# Refining a minibinder against the PpiC domain of SurA

The target is the PpiC domain of SurA, a chaperone from Albidiferax ferrireducens. Its binding site is a mostly helical surface that mixes small hydrophobic side chains with polar and charged ones.

Target sequence: VQQINLAQVLVSVPDTATPVQVTALQARAQRALARARAGEDFVTLVREFSDASDKASLANGGELGLRTADRYPPLFLEATHNLAVGEISALVRSGAGFHILKVLE

Starting minibinder, 92 residues: SEKRELAAELLKTVVPFILAGPDNEKTRRRLIKMLRKVYRKSKNPKIRKMVRDVLRALKELEKAPPSEKSALFDKIGMMAANLVDEMLKDAQ

Folding the sequences together gives this model.
Amino acid sequence: VQQINLAQVLVSVPDTATPVQVTALQARAQRALARARAGEDFVTLVREFSDASDKASLANGGELGLRTADRYPPLFLEATHNLAVGEISALVRSGAGFHILKVLE
Amino acid sequence: SEKRELAAELLKTVVPFILAGPDNEKTRRRLIKMLRKVYRKSKNPKIRKMVRDVLRALKELEKAPPSEKSALFDKIGMMAANLVDEMLKDAQ
């Protein structure tokens, strides 16, 4: 069974965020996306932008873990299924916020 | 209303500022100019304080070492968004 590993930058959008706050958070996420696509080191971007960059996330560079495809959210698969290793997804919106995904393996 | 219009004008400077990043002087100068206009036109003490706080943070950004610029920039973006929200609430 093939396994996939992805890394993410998550810009959190709280449930209480106003439309103006969502606009600002989306703009911040778009800036991070542009830097990722320009080739900036992804671990650096996780450290700088990711709201999932707690102690465990920093240790693993934002990695979500090697797992079979059925264990990833469908949105992440849709965003990454046509990407090669090292490529960066479009911005993904979920209930948690805005995700930037990198295919690691 | 005049208050709602002012909030919309500020928002139009905030979004390009956030998108341009910490090193774009043009978008920063436009934001500073708009913030000064908001300060002059608003009678709300909370909004006036929030404007001063953003202006102070923008001056700090200009002087910040490279290692601190990204975090300070992100903080300023959210402070500016919160200011627009407060202005919209004030316009109700």
């Amino acid at each position: 069974v093939q396994q996939i590993n992805l890394a993410q930058v998550l810009v959190s959008v709280p449930d209480t965020a106003t439309p103006v706050q969502v606009t600002a958070l989306q703009a911040r996420a778009q800036r991070a996306l542009a830097r990722a696509r320009a080739g900036e080191d992804f671990v650096t971007l996780v450290r700088e932008f990711s709201d999932a960059s707690d102690k465990a996330s920093l240790a693993n560079g934002g990695e979500l873990g090697l797992r079979t495809a059925d264990r990833y959210p469908p949105l992440f698969l849709e965003a990454t299924h046509n990407l090669a290793v090292g490529e960066i997804s479009a911005l993904v919106r979920s209930g948690a916020g805005f995700h930037i995904l990198k295919v690691l393996e | 209303s005049e208050k709602r219009e002012l909030a919309a004008e500020l928002l139009k400077t905030v979004v390009p500022f956030i998108l341009a990043g910490p090193d774009n002087e043009k978008t920063r100068r436009r934001l500073i100019k708009m913030l000064r206009k908001v300060y002059r036109k608003s009678k709300n003490p909370k909004i006036r304080k929030m404007v001063r706080d953003v202006l102070r943070a923008l001056k700090e950004l200009e002087k910040a070492p490279p290692s601190e610029k990204s975090a300070l920039f992100d903080k300023i973006g959210m402070m500016a968004a919160n200011l627009v929200d407060e202005m919209l609430k004030d316009a109700q």

The site runs from target T18, in a loop, through helical residues V20, Q21, T23, A24, L25, A27, R28, Q30 and R31, and also includes E48. The binder faces it with I18 and L19 on helix 1 and with positions 70 to 85 on helix 4. All structures and outcomes here reflect a computational prediction of the interface, not an experiment. Each mutant is made from, and compared with, the best design so far, called the incumbent.

1. With L19Y and A81R together, the binder is predicted to bind far more weakly. In the starting design, L19 rests against target A27 and A81 against target Q21, but the mutant cannot be placed reliably. Both new side chains are larger, so crowding is plausible, though neither can be blamed individually.

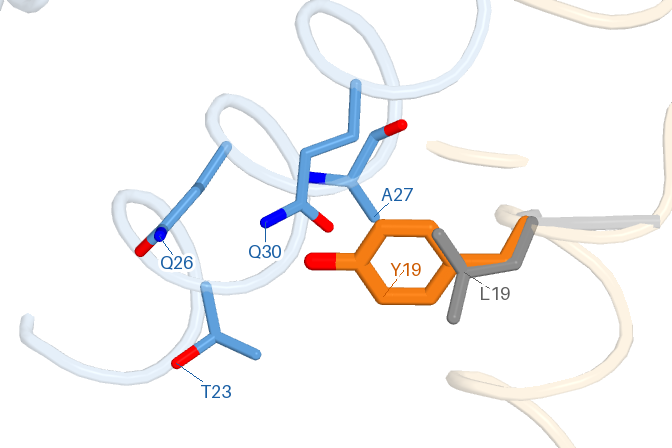
L19Y is overlaid on the earlier pose near target T23, Q26, A27 and Q30, with the old side chain gray, the new one orange and target residues blue. In every panel, a dashed line is a polar contact in that particular model; some don't hold up in repeat predictions, and the text doesn't count them.

2. A81Y alone sharply decreases predicted affinity. The alanine methyl group lies against target Q21, and with tyrosine there, no dependable binding mode emerges. The helices probably approach too closely to admit an aromatic ring.

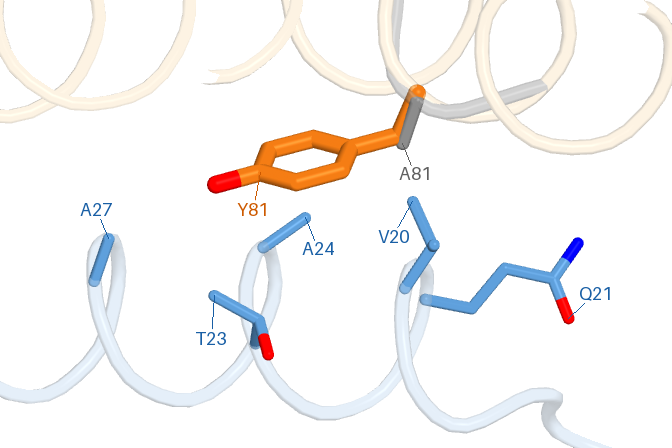
A81Y is shown with target V20, Q21, T23, A24 and A27.

3. V84K is predicted to destabilize the complex greatly. Binder V84 makes a hydrophobic contact with target V20, whereas the mutant's placement is uncertain. A long, charged lysine is presumably a poor partner for that nonpolar side chain.

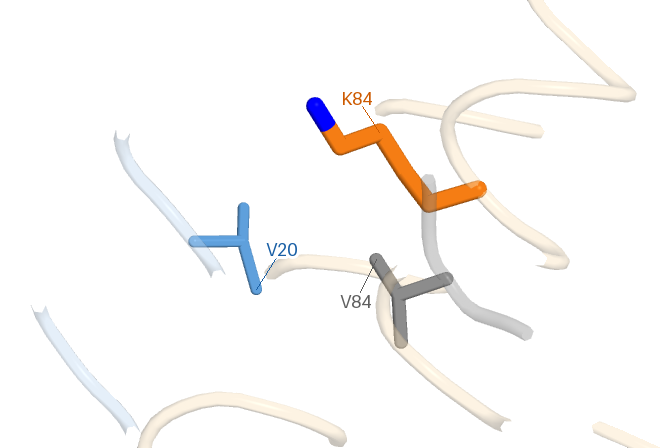
V84K is shown beside target V20.

4. G77R is far inferior by the score. Binder G77 only grazes target A24, and the arginine mutant has no well-defined position on the target. Having no side chain may be what lets glycine bring helix 4 close to this surface.

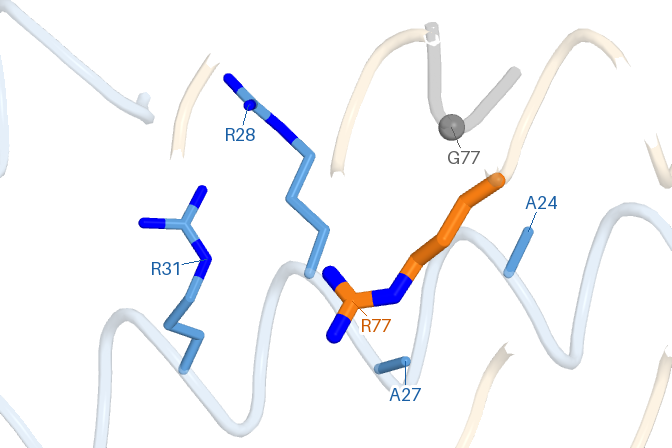
G77R appears with target A24, A27, R28 and R31.

5. A81G is predicted to bind more tightly and becomes the incumbent. Alanine's packing against target Q21 gives way to glancing contacts with T18, V20 and Q21. Binder I18 gains contact with target T23, and binder M78 gains a backbone hydrogen bond with Q21. Meanwhile, binder I18, S70 and D85 lose their hydrogen bonds to target R31, E48 and T18, respectively. Removing the methyl group may let the helices settle differently, but these mixed changes do not clearly explain the gain.

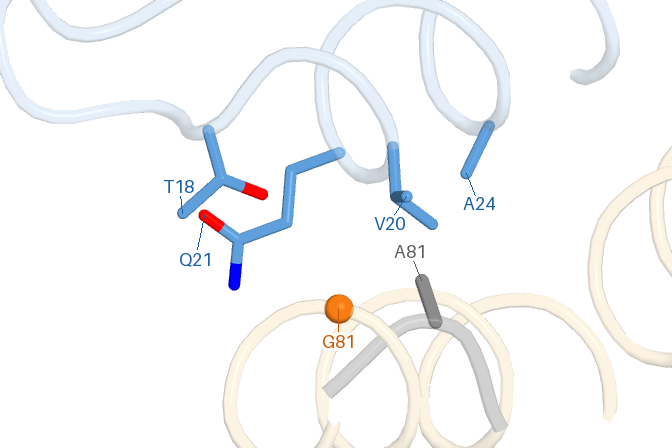
A81G is shown with target T18, V20, Q21 and A24.

6. N82S increases predicted affinity and is carried forward alongside A81G. Both asparagine and serine hydrogen-bond to target Q21, so the contacts offer no clear reason. Serine may simply make the bond with less bulk to accommodate.

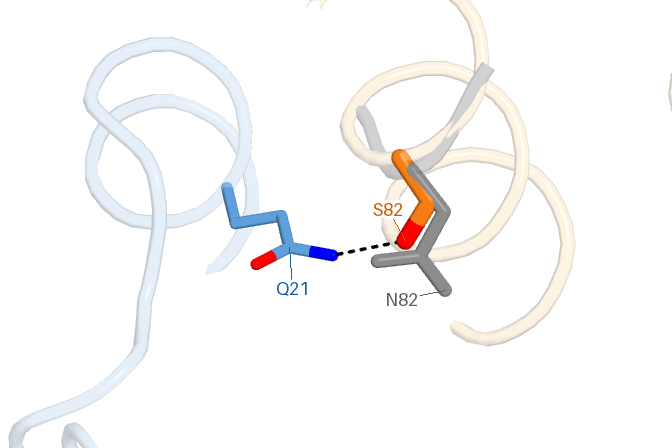
N82S is shown beside target Q21.

7. S70D leaves predicted affinity about the same, so the incumbent stays. Serine only brushes target R28, R31, E48 and F49. Aspartate forms salt bridges with target R31 and R35 but also sits near the negatively charged E48, so attraction and repulsion may roughly cancel.

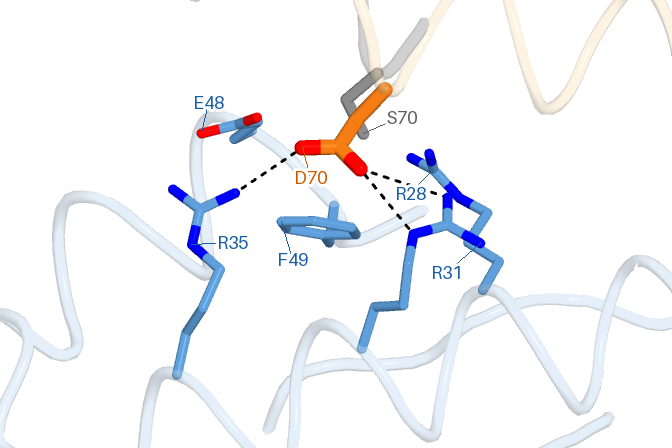
S70D appears among target R28, R31, R35, E48 and F49.

8. G77P is predicted to bind much more weakly. Proline presses against target A24, which glycine hardly reaches, but more contact need not mean a better interface. Proline lacks the backbone amide hydrogen that a helix uses for hydrogen bonding, and it may distort helix 4 or, like arginine, crowd the target.

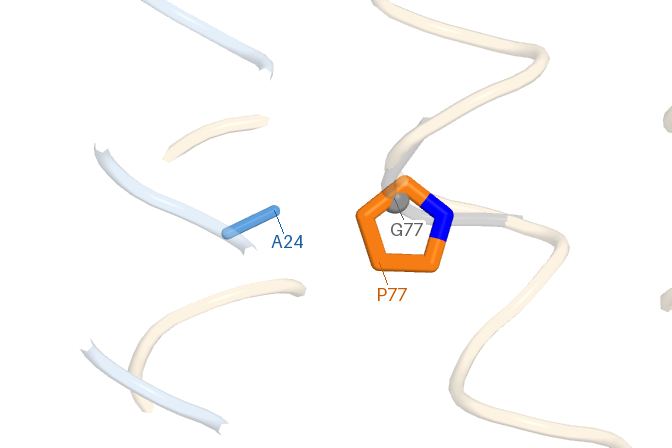
G77P is shown beside target A24.

9. M78R causes a large decrease in predicted affinity. Methionine lies against target Q21 and L25 and has a backbone hydrogen bond with Q21, while the mutant yields no trustworthy arrangement. Arginine is also long and flexible, but its charge probably suits the hydrophobic L25 poorly.

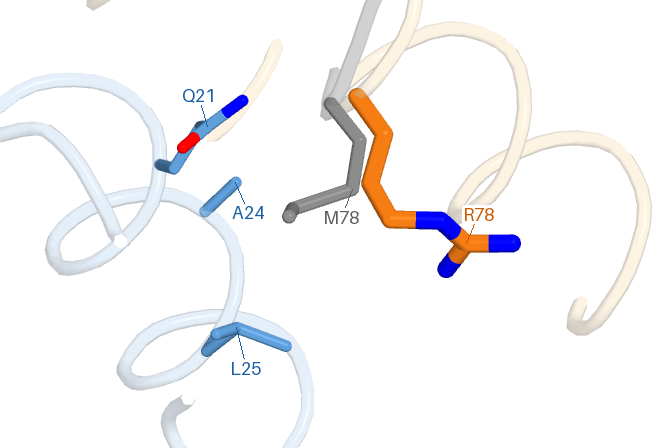
M78R is shown with target Q21, A24 and L25.

10. S70M is inferior by the score. In place of serine's light contacts, methionine leans on target R31, and binder F73 loses its own contact with that arginine. The two binder side chains may be competing for one surface.

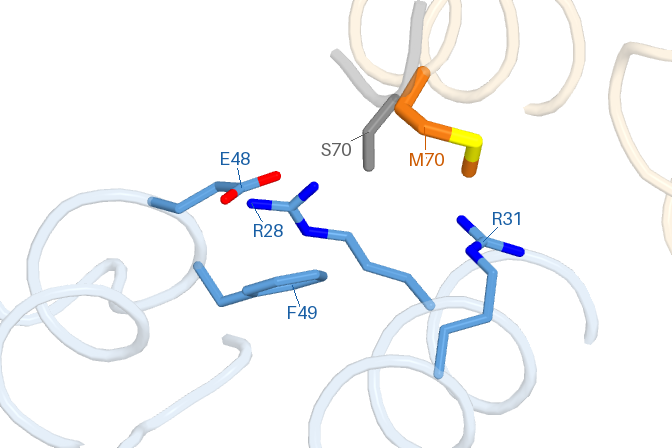
S70M appears with target R28, R31, E48 and F49.

11. G81A and D85N together are predicted to stabilize the complex, and this mutant, which retains N82S, becomes the incumbent. Where D85 only rests against target T18, N85 hydrogen-bonds to it and also reaches target V20. The restored A81, like the glycine, makes only faint contacts. The binder shifts, so that its I18 leaves target T23 for A27 and R28 and regains the backbone hydrogen bond with R31, while binder M78 and S82 lose their hydrogen bonds to target Q21. A neutral amide may suit the T18 and V20 patch better than a charge does, but neither replacement is tested alone here.

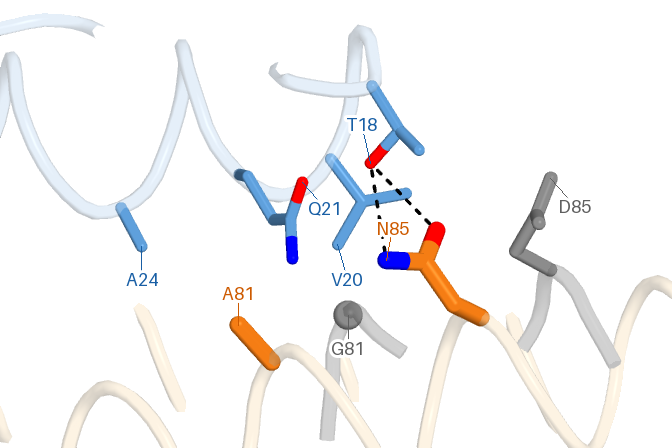
G81A and D85N are shown with target T18, V20, Q21 and A24.

12. Combining A81Q with S82T lowers predicted affinity steeply. In the incumbent, A81 skims target V20 and A24, and S82 skims target Q21. The mutant cannot be positioned with confidence. Extra bulk at binder position 81 would fit the A81Y result, although threonine's branched side chain could also contribute.

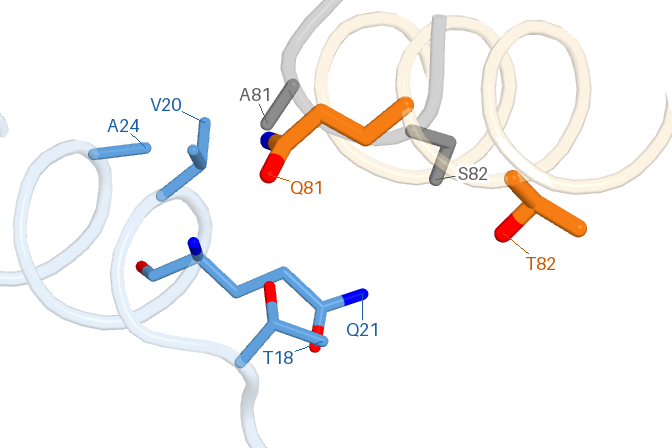
A81Q and S82T appear with target T18, V20, Q21 and A24.

13. The pair A81L and N85D is far inferior by the score. The incumbent's A81 sits lightly by target V20 and A24, and its N85 hydrogen-bonds to target T18, but the mutant has no reliable geometry to compare. Added bulk, the returning negative charge or both may be responsible.

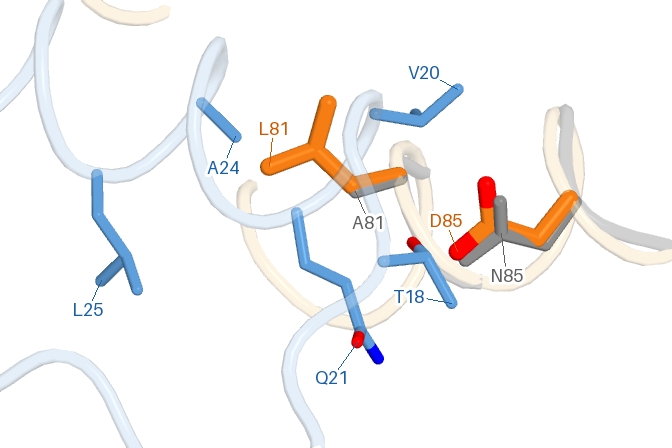
A81L and N85D are overlaid on the earlier pose near target T18, V20, Q21, A24 and L25.

14. F73D is predicted to bind more weakly. The phenylalanine ring lies against target R31, and although aspartate could in principle pair with arginine, it makes no lasting target contact. R31 also loses its salt bridge with binder D74 and its backbone hydrogen bond with binder I18. This suggests that the ring helps hold R31 in place for its other partners.

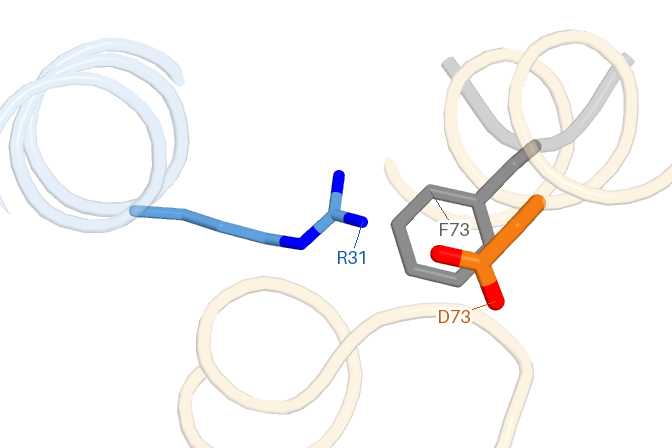
F73D is shown beside target R31.

15. S70A with D74E is predicted to destabilize the complex severely. In the incumbent, S70 hydrogen-bonds to target E48, and D74 forms salt bridges with target R28 and R31. The mutant finds no convincing placement. Alanine removes a hydroxyl, and glutamate keeps the charge but extends it by one carbon, so either could upset this polar network.

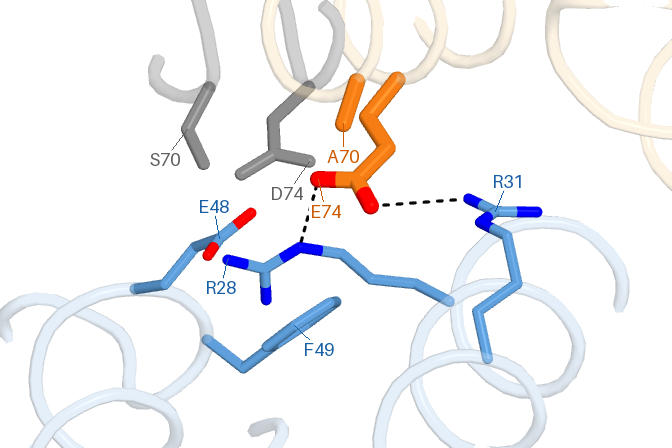
S70A and D74E appear with target R28, R31, E48 and F49.

16. With N85M, predicted affinity decreases greatly. Methionine still touches target T18 but lacks asparagine's hydrogen bond to it and its contact with target V20. The binder shifts, bringing its A81 against target V20 and Q21, while its I18 trades target A27, R28 and R31 for T23. The short polar side chain appears to help set the alignment of the whole interface.

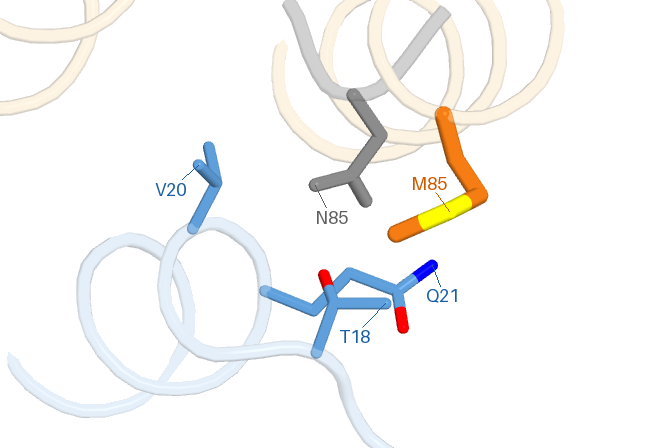
N85M is shown with target T18, V20 and Q21.

17. The mutant carrying S70A and A81I is predicted to bind more weakly. A70 still touches target E48 but loses the hydrogen bond. I81 meets target V20, Q21 and A24 more fully than alanine does, yet binder M78 loses target Q21 and L25, and binder L19 loses target A27. Isoleucine may wedge the helices apart, though its effect cannot be separated from that of S70A.

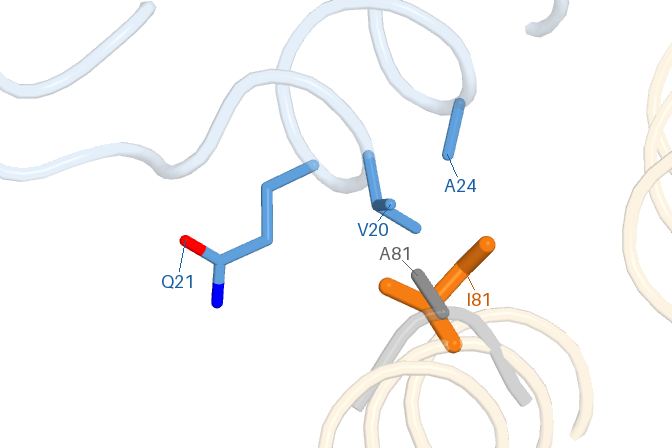
A81I is shown with target V20, Q21 and A24.

18. L19F is much inferior by the score. Leucine contacts target A27 and Q30, whereas phenylalanine contacts T23 and A27. Binder A81 and S82 gain contacts, but binder I18 loses target R28, V84 loses target V20, and N85 loses its hydrogen bond to target T18. The ring seems to disturb the fit well beyond its own position.

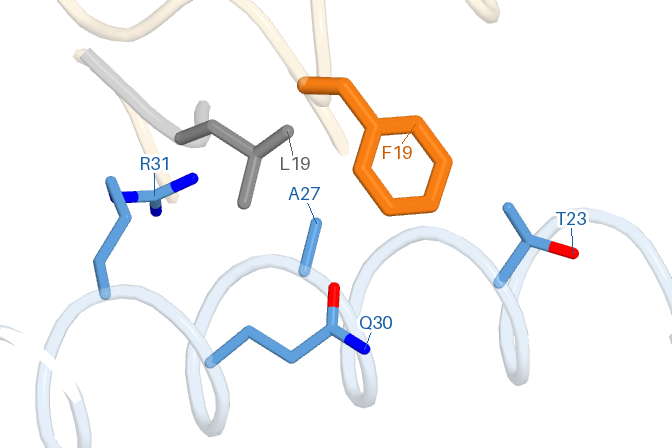
L19F appears with target T23, A27, Q30 and R31.

19. L19E is about level by the score and is not kept. Glutamate preserves leucine's contacts with target A27 and Q30, although binder S70 no longer packs against target E48. Its methylene groups may supply the contact while its charge remains exposed to water.

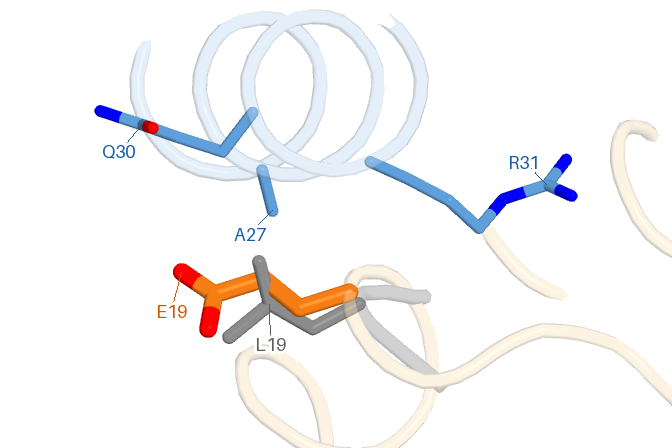
L19E is shown with target A27, Q30 and R31.

The best design overall is mutant 11, which differs from the start only by N82S and D85N, since position 81 has returned to alanine. It is predicted to bind far more tightly than the starting design, and its interface is modelled with confidence.

Final sequence: SEKRELAAELLKTVVPFILAGPDNEKTRRRLIKMLRKVYRKSKNPKIRKMVRDVLRALKELEKAPPSEKSALFDKIGMMAASLVNEMLKDAQ

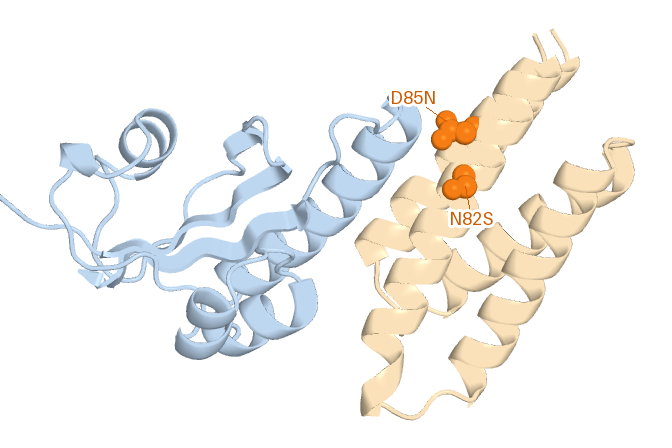
The final complex is shown with the target pale blue, the binder pale orange and the side chains that differ from the start as orange spheres.

The predictions favor a binder with polar anchors at both ends of a closely fitting, largely nonpolar middle. At one end, binder D74 pairs with target R28 and R31, F73 lays an aromatic ring against R31, and S70 offers a hydroxyl to target E48. At the other, a neutral asparagine at binder position 85 hydrogen-bonds to target T18. Between them, the binder's hydrophobic side chains cover the target helix: I18 on A24, A27 and R28, M78 on Q21 and L25, and V84 on V20. Binder position 19 accepts leucine or glutamate, and position 70 tolerates aspartate.

Where the helices come closest, the predictions favor small binder residues, with glycine at 77 and alanine or glycine at 81, and they prefer serine to asparagine at 82. They disfavor added bulk at 77 and 81, aromatic rings at 19, positive charges at 78 and 84, aspartate at 73, and methionine at 70 or 85. On this surface, a larger side chain that gains a local contact often costs others elsewhere.